The target is a bacterial cupin domain.

Target sequence: METYRITRIYADAAGDSHFQDLEIPLQDSGPIGFLSTGVTAGQVIFRKVNEGYDYDFHRAPARQYIALMDGEIEIETSLGVVRRFGPGEVLLVEDTRGKGHRSRNLQAAVRQSIFITLPPSD

Starting nanobody: QVKLEESGGGLVQAGGSLRLSCAASGSYVENLDVGWFRQAPGKEREFVADISWSGSKIYYADSVKGRFTIYRDNYKNTVYLQMNSLKPEDTAVYYCNALSAKRNASYWGQGTQVTVSS

Backbone model:
């Protein structure tokens, strides 16, 4: 089965944040390729963040996808697990409560991303 | 923009109580999820408690569970942290943090100092 890999960040019942690897199923859709089912979304937000970005532990303000367009970032969960992400990767950020995560730019450069917000889960 | 003002900090003896307030003002303050964090000198900021905008979802860090109570008054756009049975290790600057899904943003207050003497 064809899949699209993304990384999820979520809070557990204890309020700790975690990474989860997701494989979104794709269906053969003929000449246009392999497509997932559609997802109802809210806003599309274009973002530039200054070089030297280093945001201490914070929660996601909303459930959202983040598509990384350039540069590299490092994300740390509340339990100290660290992962790095670069251009072309998609994150699903859902730790809207609890301890949150920390994020920082790995390069001294302005970094671009696209946010796609989702309805609240509860 | 949303502005947050913390108040209620101060000096208190161990075993004592304080109530912190986080008052929100500005546009669209009605639907803010609010949390409290604290930071002692030389340490990383740590989570204390949070409350959803409706008040229906509340979580406490283990270190404060049973001693601290978070609650809100949505008429005043204010979230409170009642801190009982205070210990010297609770000494920190306490910050409120508000999340706005509508603005895809979070906001931090300036902090209020809590000092617990032994």
């Amino acid at each position: 089965m064809e899949t699209y890999r993304i990384t999820r960040i979520y809070a557990d019942a204890a309020g700790d944040s975690h990474f989860q690897d997701l494989e979104i199923p794709l269906q053969d859709s003929g000449p246009i390729g392999f497509l997932s089912t559609g997802v109802t979304a809210g806003q599309v937000i274009f973002r530039k963040v200054n070089e030297g970005y280093d945001y201490d532990f914070h929660r996601a303000p909303a459930r959202q996808y983040i598509a990384l367009m350039d540069g590299e970032i490092e994300i740390e969960t509340s339990l100290g697990v660290v992962r790095r992400f670069g251009p072309g990767e998609v994150l699903l950020v859902e730790d809207t409560r609890g301890k949150g995560h920390r994020s920082r730019n790995l390069q001294a450069a302005v970094r671009q991303s696209i946010f796609i917000t989702l309805p609240p889960s509860d | 923009q949303v502005k947050l003002e913390e108040s209620g900090g101060g000096l208190v003896q161990a075993g004592g109580s304080l109530r912190l307030s986080c008052a929100a003002s500005g546009s669209y303050v009605e639907n803010l999820d609010v949390g409290w964090f604290r930071q002692a000198p030389g340490k990383e900021r740590e989570f204390v408690a949070d409350i959803s905008w409706s008040g229906s979802k509340i979580y406490y860090a283990d270190s404060v569970k049973g001693r601290f109570t978070i609650y809100r008054d949505n008429y005043k756009n204010t979230v409170y942290l009642q801190m009982n049975s205070l210990k010297p290790e609770d000494t920190a600057v306490y910050y409120c943090n508000a999340l706005s899904a509508k603005r895809n943003a979070s906001y931090w207050g300036q902090g209020t100092q809590v000092t617990v003497s032994s």

All structures and binding effects here are computed estimates that would still need confirming at the bench.

The first mutant is K102A, in the binder's CDR3, where the lysine only grazes target Q43. Binding after K102A is predicted to be about the same as for the starting design. The alanine is just as marginal a neighbour of Q43, so the long charged side chain probably contributes little. The lysine stays.

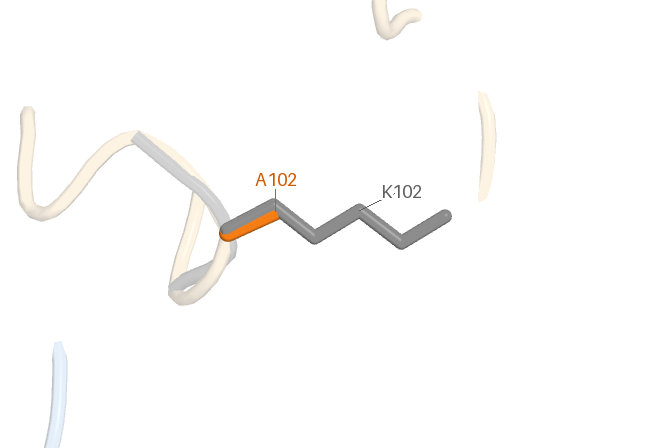
K102A, with the old side chain in gray and the new one in orange; target residues are blue in these close-ups, though none is near enough to appear here. These views use one predicted model apiece and draw its polar contacts as dashes; some don't hold up in repeat predictions, and the text doesn't count them.

D33N swaps an acid for its neutral amide in CDR1, where the aspartate lightly touches target R59. If D33N is tested, it is expected to come out ahead of the starting design. The asparagine makes the same faint contact, so the contacts don't explain the gain. This mutant becomes the best design so far.

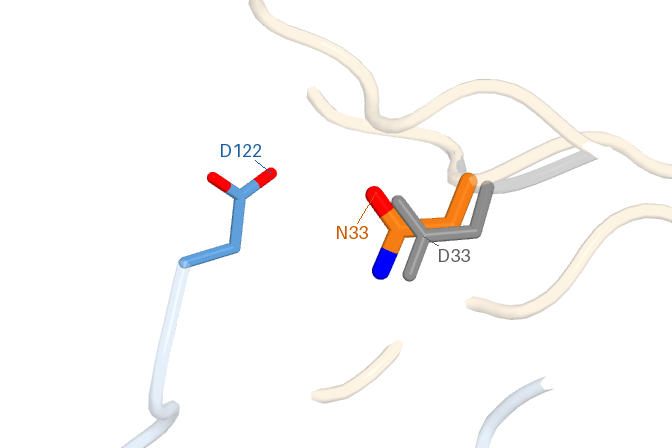
Binder D33N, shown with target D122.

N97E changes a CDR3 asparagine that hydrogen-bonds to target R59 through both its backbone and its side chain. In the model, this leaves binding about where it was. The glutamate forms a salt bridge with R59 instead, and binder Y59 gains a hydrogen bond to target R97. It looks like an even trade of polar interactions, and N97 is retained.

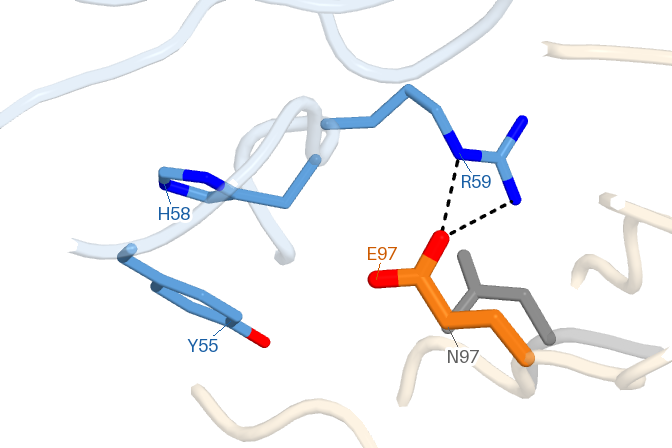
Binder N97E beside target Y55, H58 and R59.

S52N+Y59E+S100K+S106D alters two loops. In CDR2, S52 hydrogen-bonds to target D122, while Y59 lies against target A14 and R97 and bonds to the A14 backbone. In CDR3, S100 and S106 skim target P61, with S106 also near target Y55. Binding after these changes is predicted to be far weaker than for the best design so far. No reliable pose emerges and no single change can be blamed, so all are dropped.

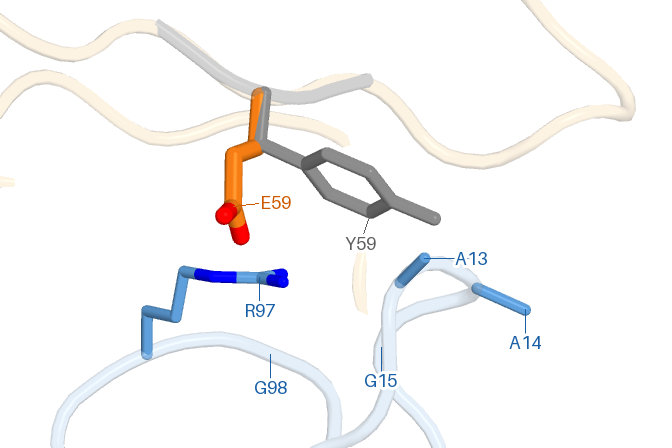
Y59E, with the mutant laid onto the earlier design's pose, near target A13, A14, G15, R97 and G98.

G35Y puts a large ring on a CDR1 glycine that just reaches target R59. If tested, it is expected to fall far behind the best design so far. The model cannot place this mutant with confidence. Position 35 may simply lack room for a tyrosine, and the glycine stays.

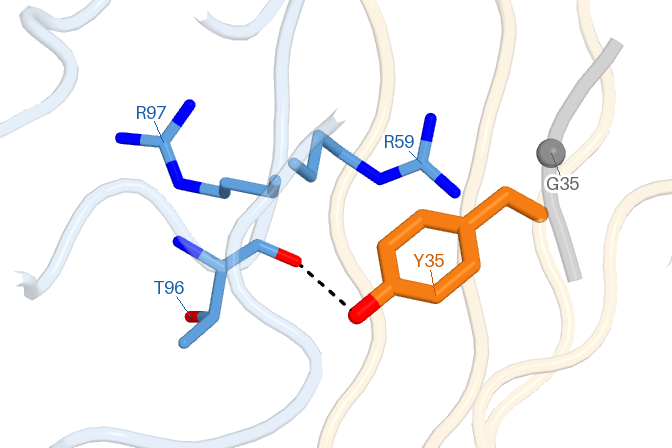
Binder G35Y with target R59, T96 and R97.

L99I changes the CDR3 leucine that rests against target R59 and P61. This change weakens predicted binding and is not kept. There is no dependable pose to inspect, but isoleucine has the same size and branches closer to the backbone, which suggests that shape matters here as well as hydrophobicity.

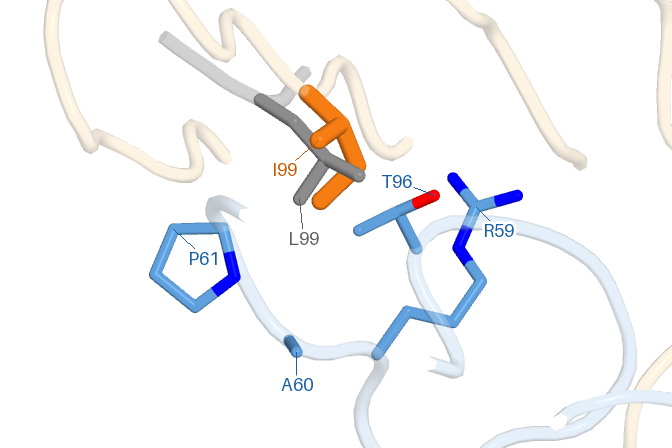
Binder L99I beside target R59, A60, P61 and T96.

In S52R+W53V+L99F+K102S, the binder's original S52 bonds to target D122 and L99 sits on target R59 and P61. Binder W53 and K102 only brush target D122 and Q43, respectively. Binding after this set is computed to be far weaker, and the set is discarded. With no trustworthy pose, disturbed contacts at 52 or 99 are plausible causes, but they can't be separated.

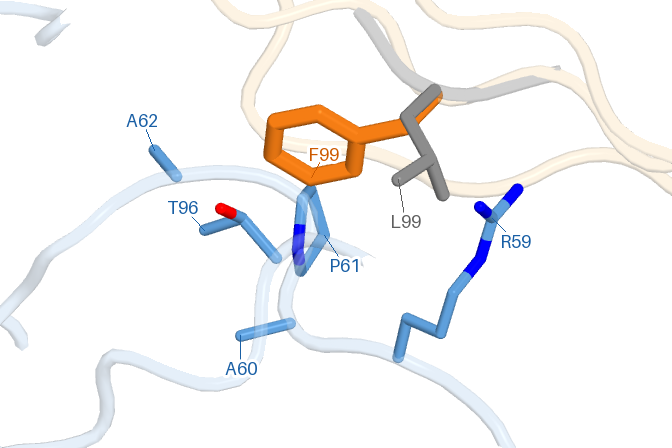
L99F, with the mutant laid onto the earlier design's pose, among target R59, A60, P61, A62 and T96.

N104T replaces a CDR3 asparagine that leans on target I45 and hydrogen-bonds to target Q64. In a test, it is predicted to land far behind the best design so far. Its binding geometry is uncertain. The shorter, branched threonine may fail to reach the surface that asparagine touches, and the change is dropped.

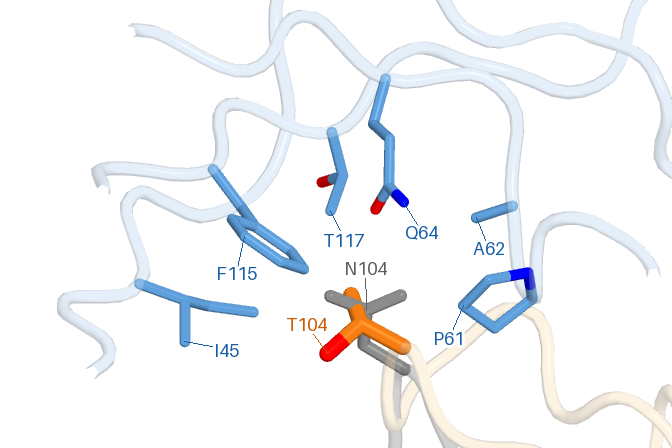
Binder N104T facing target I45, P61, A62, Q64, F115 and T117.

L99A trims the binder leucine that contacts target R59 and P61 down to a methyl group. The trim weakens modelled binding and leaves no convincing pose. Taken with L99I, it suggests that leucine's reach and branching both suit this spot, so L99 remains.

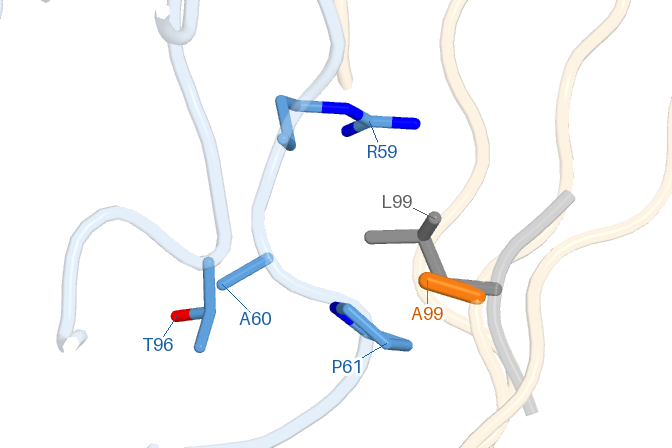
Binder L99A with target R59, A60, P61 and T96.

S56H+Y59V+N104H+A105L replaces binder residues that hydrogen-bond to the target: S56 to D122, Y59 to the A14 backbone and N104 to Q64. Binder A105 merely grazes target P61. Binding after the combination is predicted to be much weaker, and it is set aside. The complex can't be modelled reliably, so which change does the damage is unresolved.

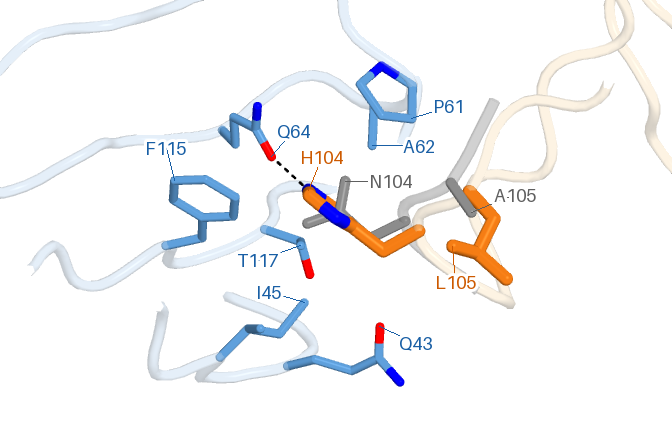
N104H+A105L in the binder, near target Q43, I45, P61, Q64 and F115.

Y59I changes only the CDR2 tyrosine that lies against target A14 and R97 and bonds to the A14 backbone. If tested, it is expected to come out far ahead of the best design so far. The isoleucine nestles against target G15 and R97. Binder D50 also gains packing with target R97, and binder W53 gains a hydrogen bond to target D122. A compact hydrophobic side chain may let CDR2 settle better against these target loops, outweighing the lost bond. The best design so far is now D33N+Y59I.

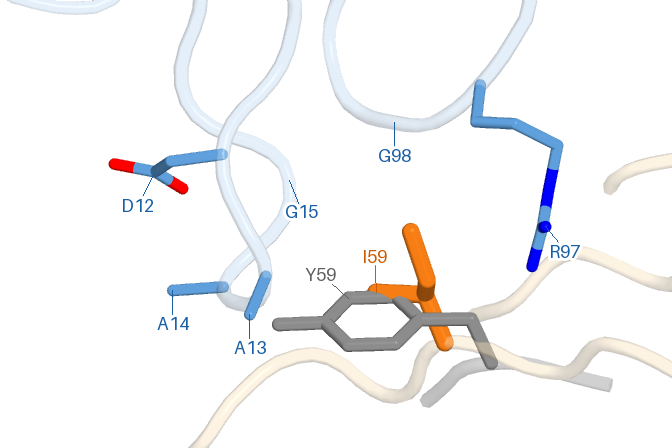
Binder Y59I among target D12, A13, A14, G15, R97 and G98.

S106Q lengthens a CDR3 serine that, in this design, hydrogen-bonds to target Y55. The change leaves predicted binding essentially as is. Glutamine keeps the bond, while binder W53 loses its contacts with target D122. Either polar side chain seems able to serve Y55, and the serine stays.

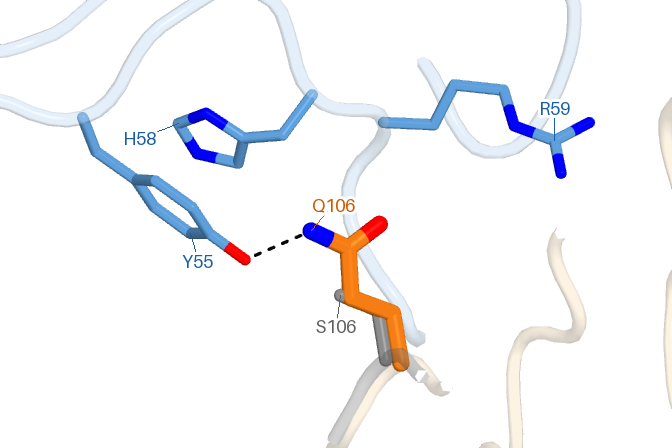
Binder S106Q beside target Y55, H58 and R59.

Y28A removes a CDR1 ring that has no consistent contact with the target. Binding after Y28A is computed to be about the same, and the alanine makes no steady contact either. Elsewhere, binder L99 picks up target T96, while binder W53 and S106 lose their hydrogen bonds to target D122 and Y55. Position 28 appears peripheral, and the change isn't carried forward.

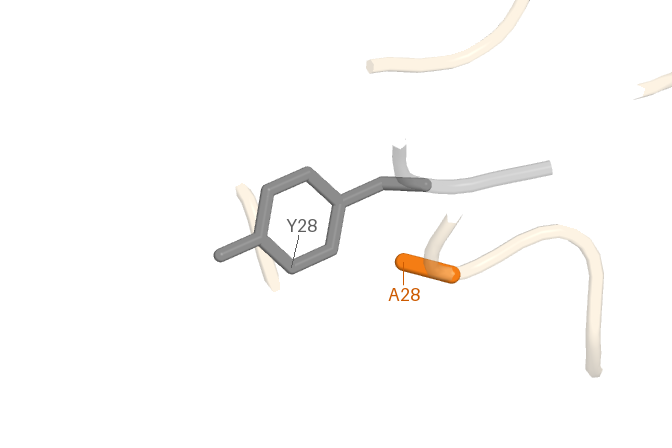
Binder Y28A, with no target residue close enough to draw.

N33H+V34W+K57R+N97Q involves binder residues around the target's arginines. N33 and V34 lightly touch target R59, N97 hydrogen-bonds to it, and the K57 backbone bonds to target R97. If tested, this mutant is expected to trail the best design so far. Binder H33 loses steady contact, W34 still only brushes R59, and Q97 keeps a side-chain bond to R59 without the backbone one. Binder R57 brings its positive charge close to target R97. A looser hold on R59 and charge repulsion could both contribute, and the set is dropped.

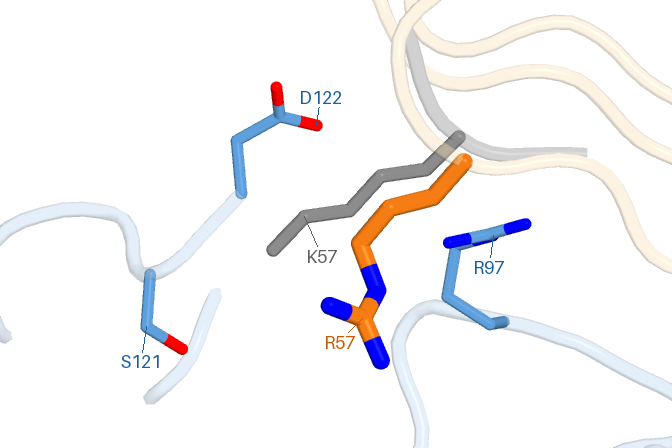
Binder K57R near target R97, S121 and D122.

W53R+K57R+S100D+N104F spans CDR2 and CDR3. Beforehand, binder W53 touches and bonds to target D122, the K57 backbone bonds to target R97, S100 skims target P61, and N104 contacts target I45 and Q64. Together, these changes strengthen predicted binding, and all are carried into the new best design so far.

Binder F104 now spreads across target I45, P61, A62, Q64, F115 and T117. Binder R53 rests on target P120, R57 keeps the backbone bond, and D100 remains marginal. Binder N33 gains hydrogen bonds to target R59 and the T96 backbone, while binder S106 loses its bond to target Y55. Covering a largely nonpolar patch with a phenyl ring is an attractive explanation, though this mutant doesn't isolate it.

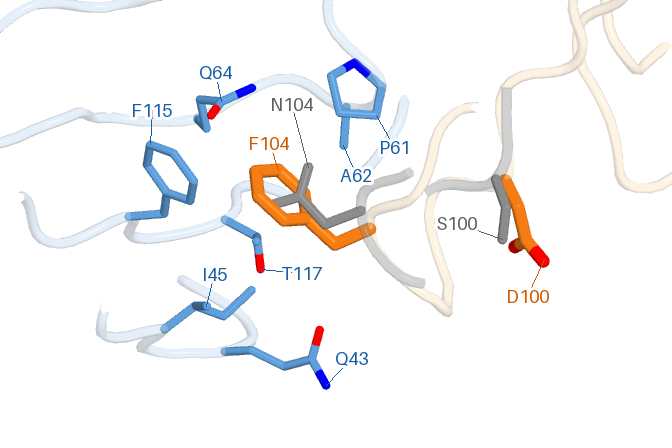
N104F+S100D in the binder, with target I45, P61, A62, Q64, F115 and T117.

F104W enlarges the binder ring that covers that patch around target I45, P61 and F115. Binding after F104W is predicted to be weaker. Tryptophan keeps most of the packing and adds a hydrogen bond to target Q64, but gives up target A62, which binder A101 picks up. Binder N33 loses its bonds to target R59, and binder R45 loses one to the target D56 backbone. The bigger ring may nudge the whole binder out of position, so F104 stays.

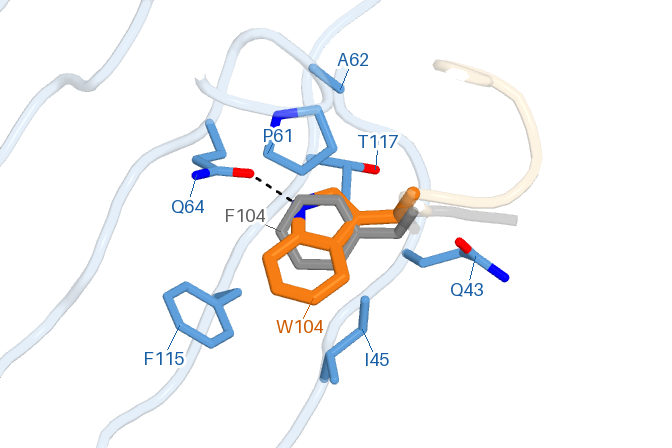
Binder F104W against target I45, P61, A62, Q64, F115 and T117.

F104E puts an acid in place of the same ring, on the same mostly nonpolar patch. If tested, it is expected to finish behind the best design so far. Glutamate bonds to target Q64 and still touches I45, P61 and F115, but no longer packs against A62 or T117. Some contacts appear elsewhere, while binder N33 and R45 lose bonds to target R59 and D56. A bond to Q64 probably can't repay reduced packing and a partly buried charge. Phenylalanine is kept.

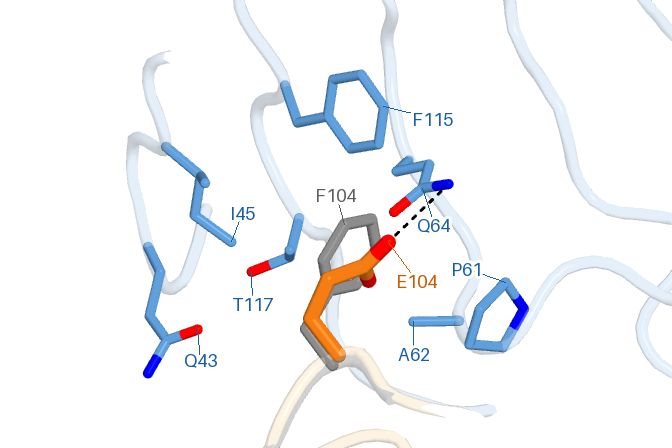
Binder F104E with target I45, P61, A62, Q64, F115 and T117.

In N33D+L99S+A101Y+K102N, the binder's existing N33 bonds to target R59 and T96, and L99 lies against target R59, P61 and T96. Binder A101 grazes target P61 and A62, and K102 grazes target Q43. This set weakens modelled binding and is not adopted. Binder Y101 gains packing with target A62, L118 and P120, plus a bond to the L118 backbone. However, D33 trades its hydrogen bonds for packing against target R97, S99 hardly reaches the target, and N102 has no steady contact. Binder E44 also loses a salt bridge to target R102. The losses around R59 may outweigh what the tyrosine adds.

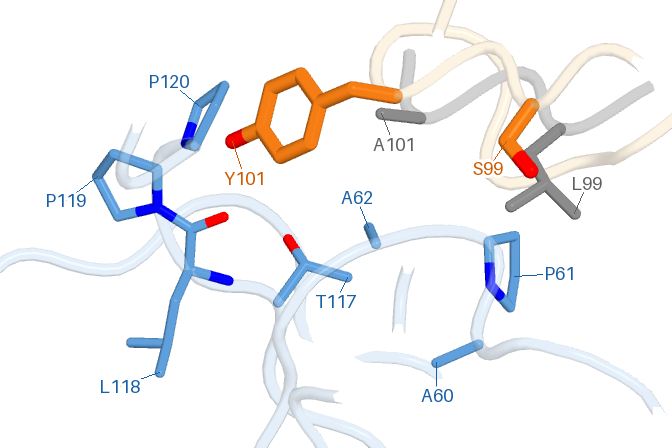
A101Y+L99S in the binder, near target A60, P61, A62, L118 and P120.

G55K adds a long, charged side chain at a CDR2 glycine with no stable target contact. Binding after G55K is computed to be weaker. The lysine finds no steady partner either. Binder S52 gains packing with target R97 but loses its bond to target D122, and binder N33 loses its bonds to target R59. The effect is presumably indirect, perhaps because the loop needs glycine's backbone freedom. G55 stays.

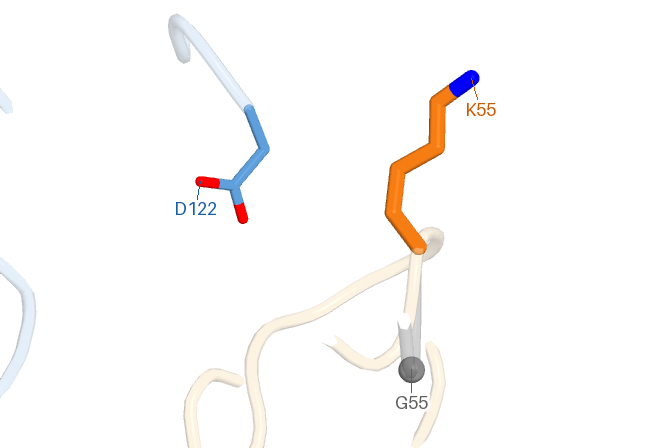
G55K, with the old binder laid onto the new pose, shown with target D122.

The best design overall is D33N+W53R+K57R+Y59I+S100D+N104F. It is predicted to bind far better than the starting nanobody, and its interface is modelled with confidence.

Final sequence: QVKLEESGGGLVQAGGSLRLSCAASGSYVENLNVGWFRQAPGKEREFVADISRSGSRIIYADSVKGRFTIYRDNYKNTVYLQMNSLKPEDTAVYYCNALDAKRFASYWGQGTQVTVSS

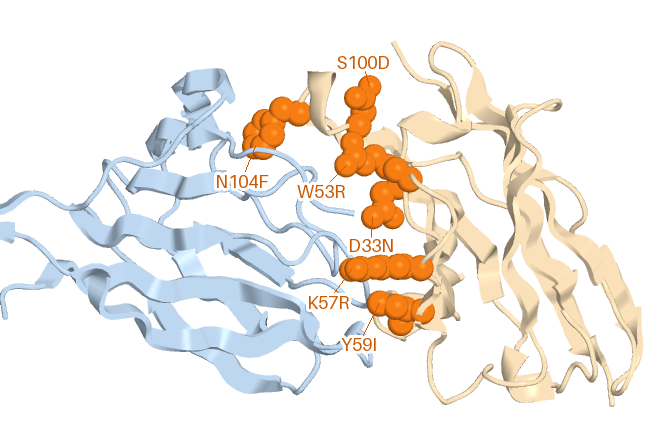
The whole final complex, with the target in pale blue, the binder in pale orange and the side chains that differ from the start as orange spheres.

For this target, the predictions favor a binder that surrounds target R59 with both polar partners and packing. Binder N33 and N97 supply hydrogen bonds, D50 forms salt bridges to target R59 and R97, and F37 and L99 provide nonpolar contact. Leucine is preferred at 99 over both isoleucine and alanine. The framework takes part too, although it was never varied: binder R45 bonds to the backbone of target D56 and F57, F47 lies on target G98 and K99, and W108 meets target Y55 and H58.

The predictions also favor hydrophobic side chains of a fitting size. At binder 59, isoleucine against target G15 and R97 gives the clearest gain from a single change. At binder 104, phenylalanine suits the patch around target I45, P61 and F115 better than tryptophan or glutamate does. In CDR2, the small polar S52, S54 and S56 hold target D122.

They argue against tyrosine at binder 35, lysine at 55 and threonine at 104, and against gaining a new contact at the cost of the network around target R59. Alanine at binder 28 or 102 and glutamine at 106 look tolerated, but bring no predicted benefit.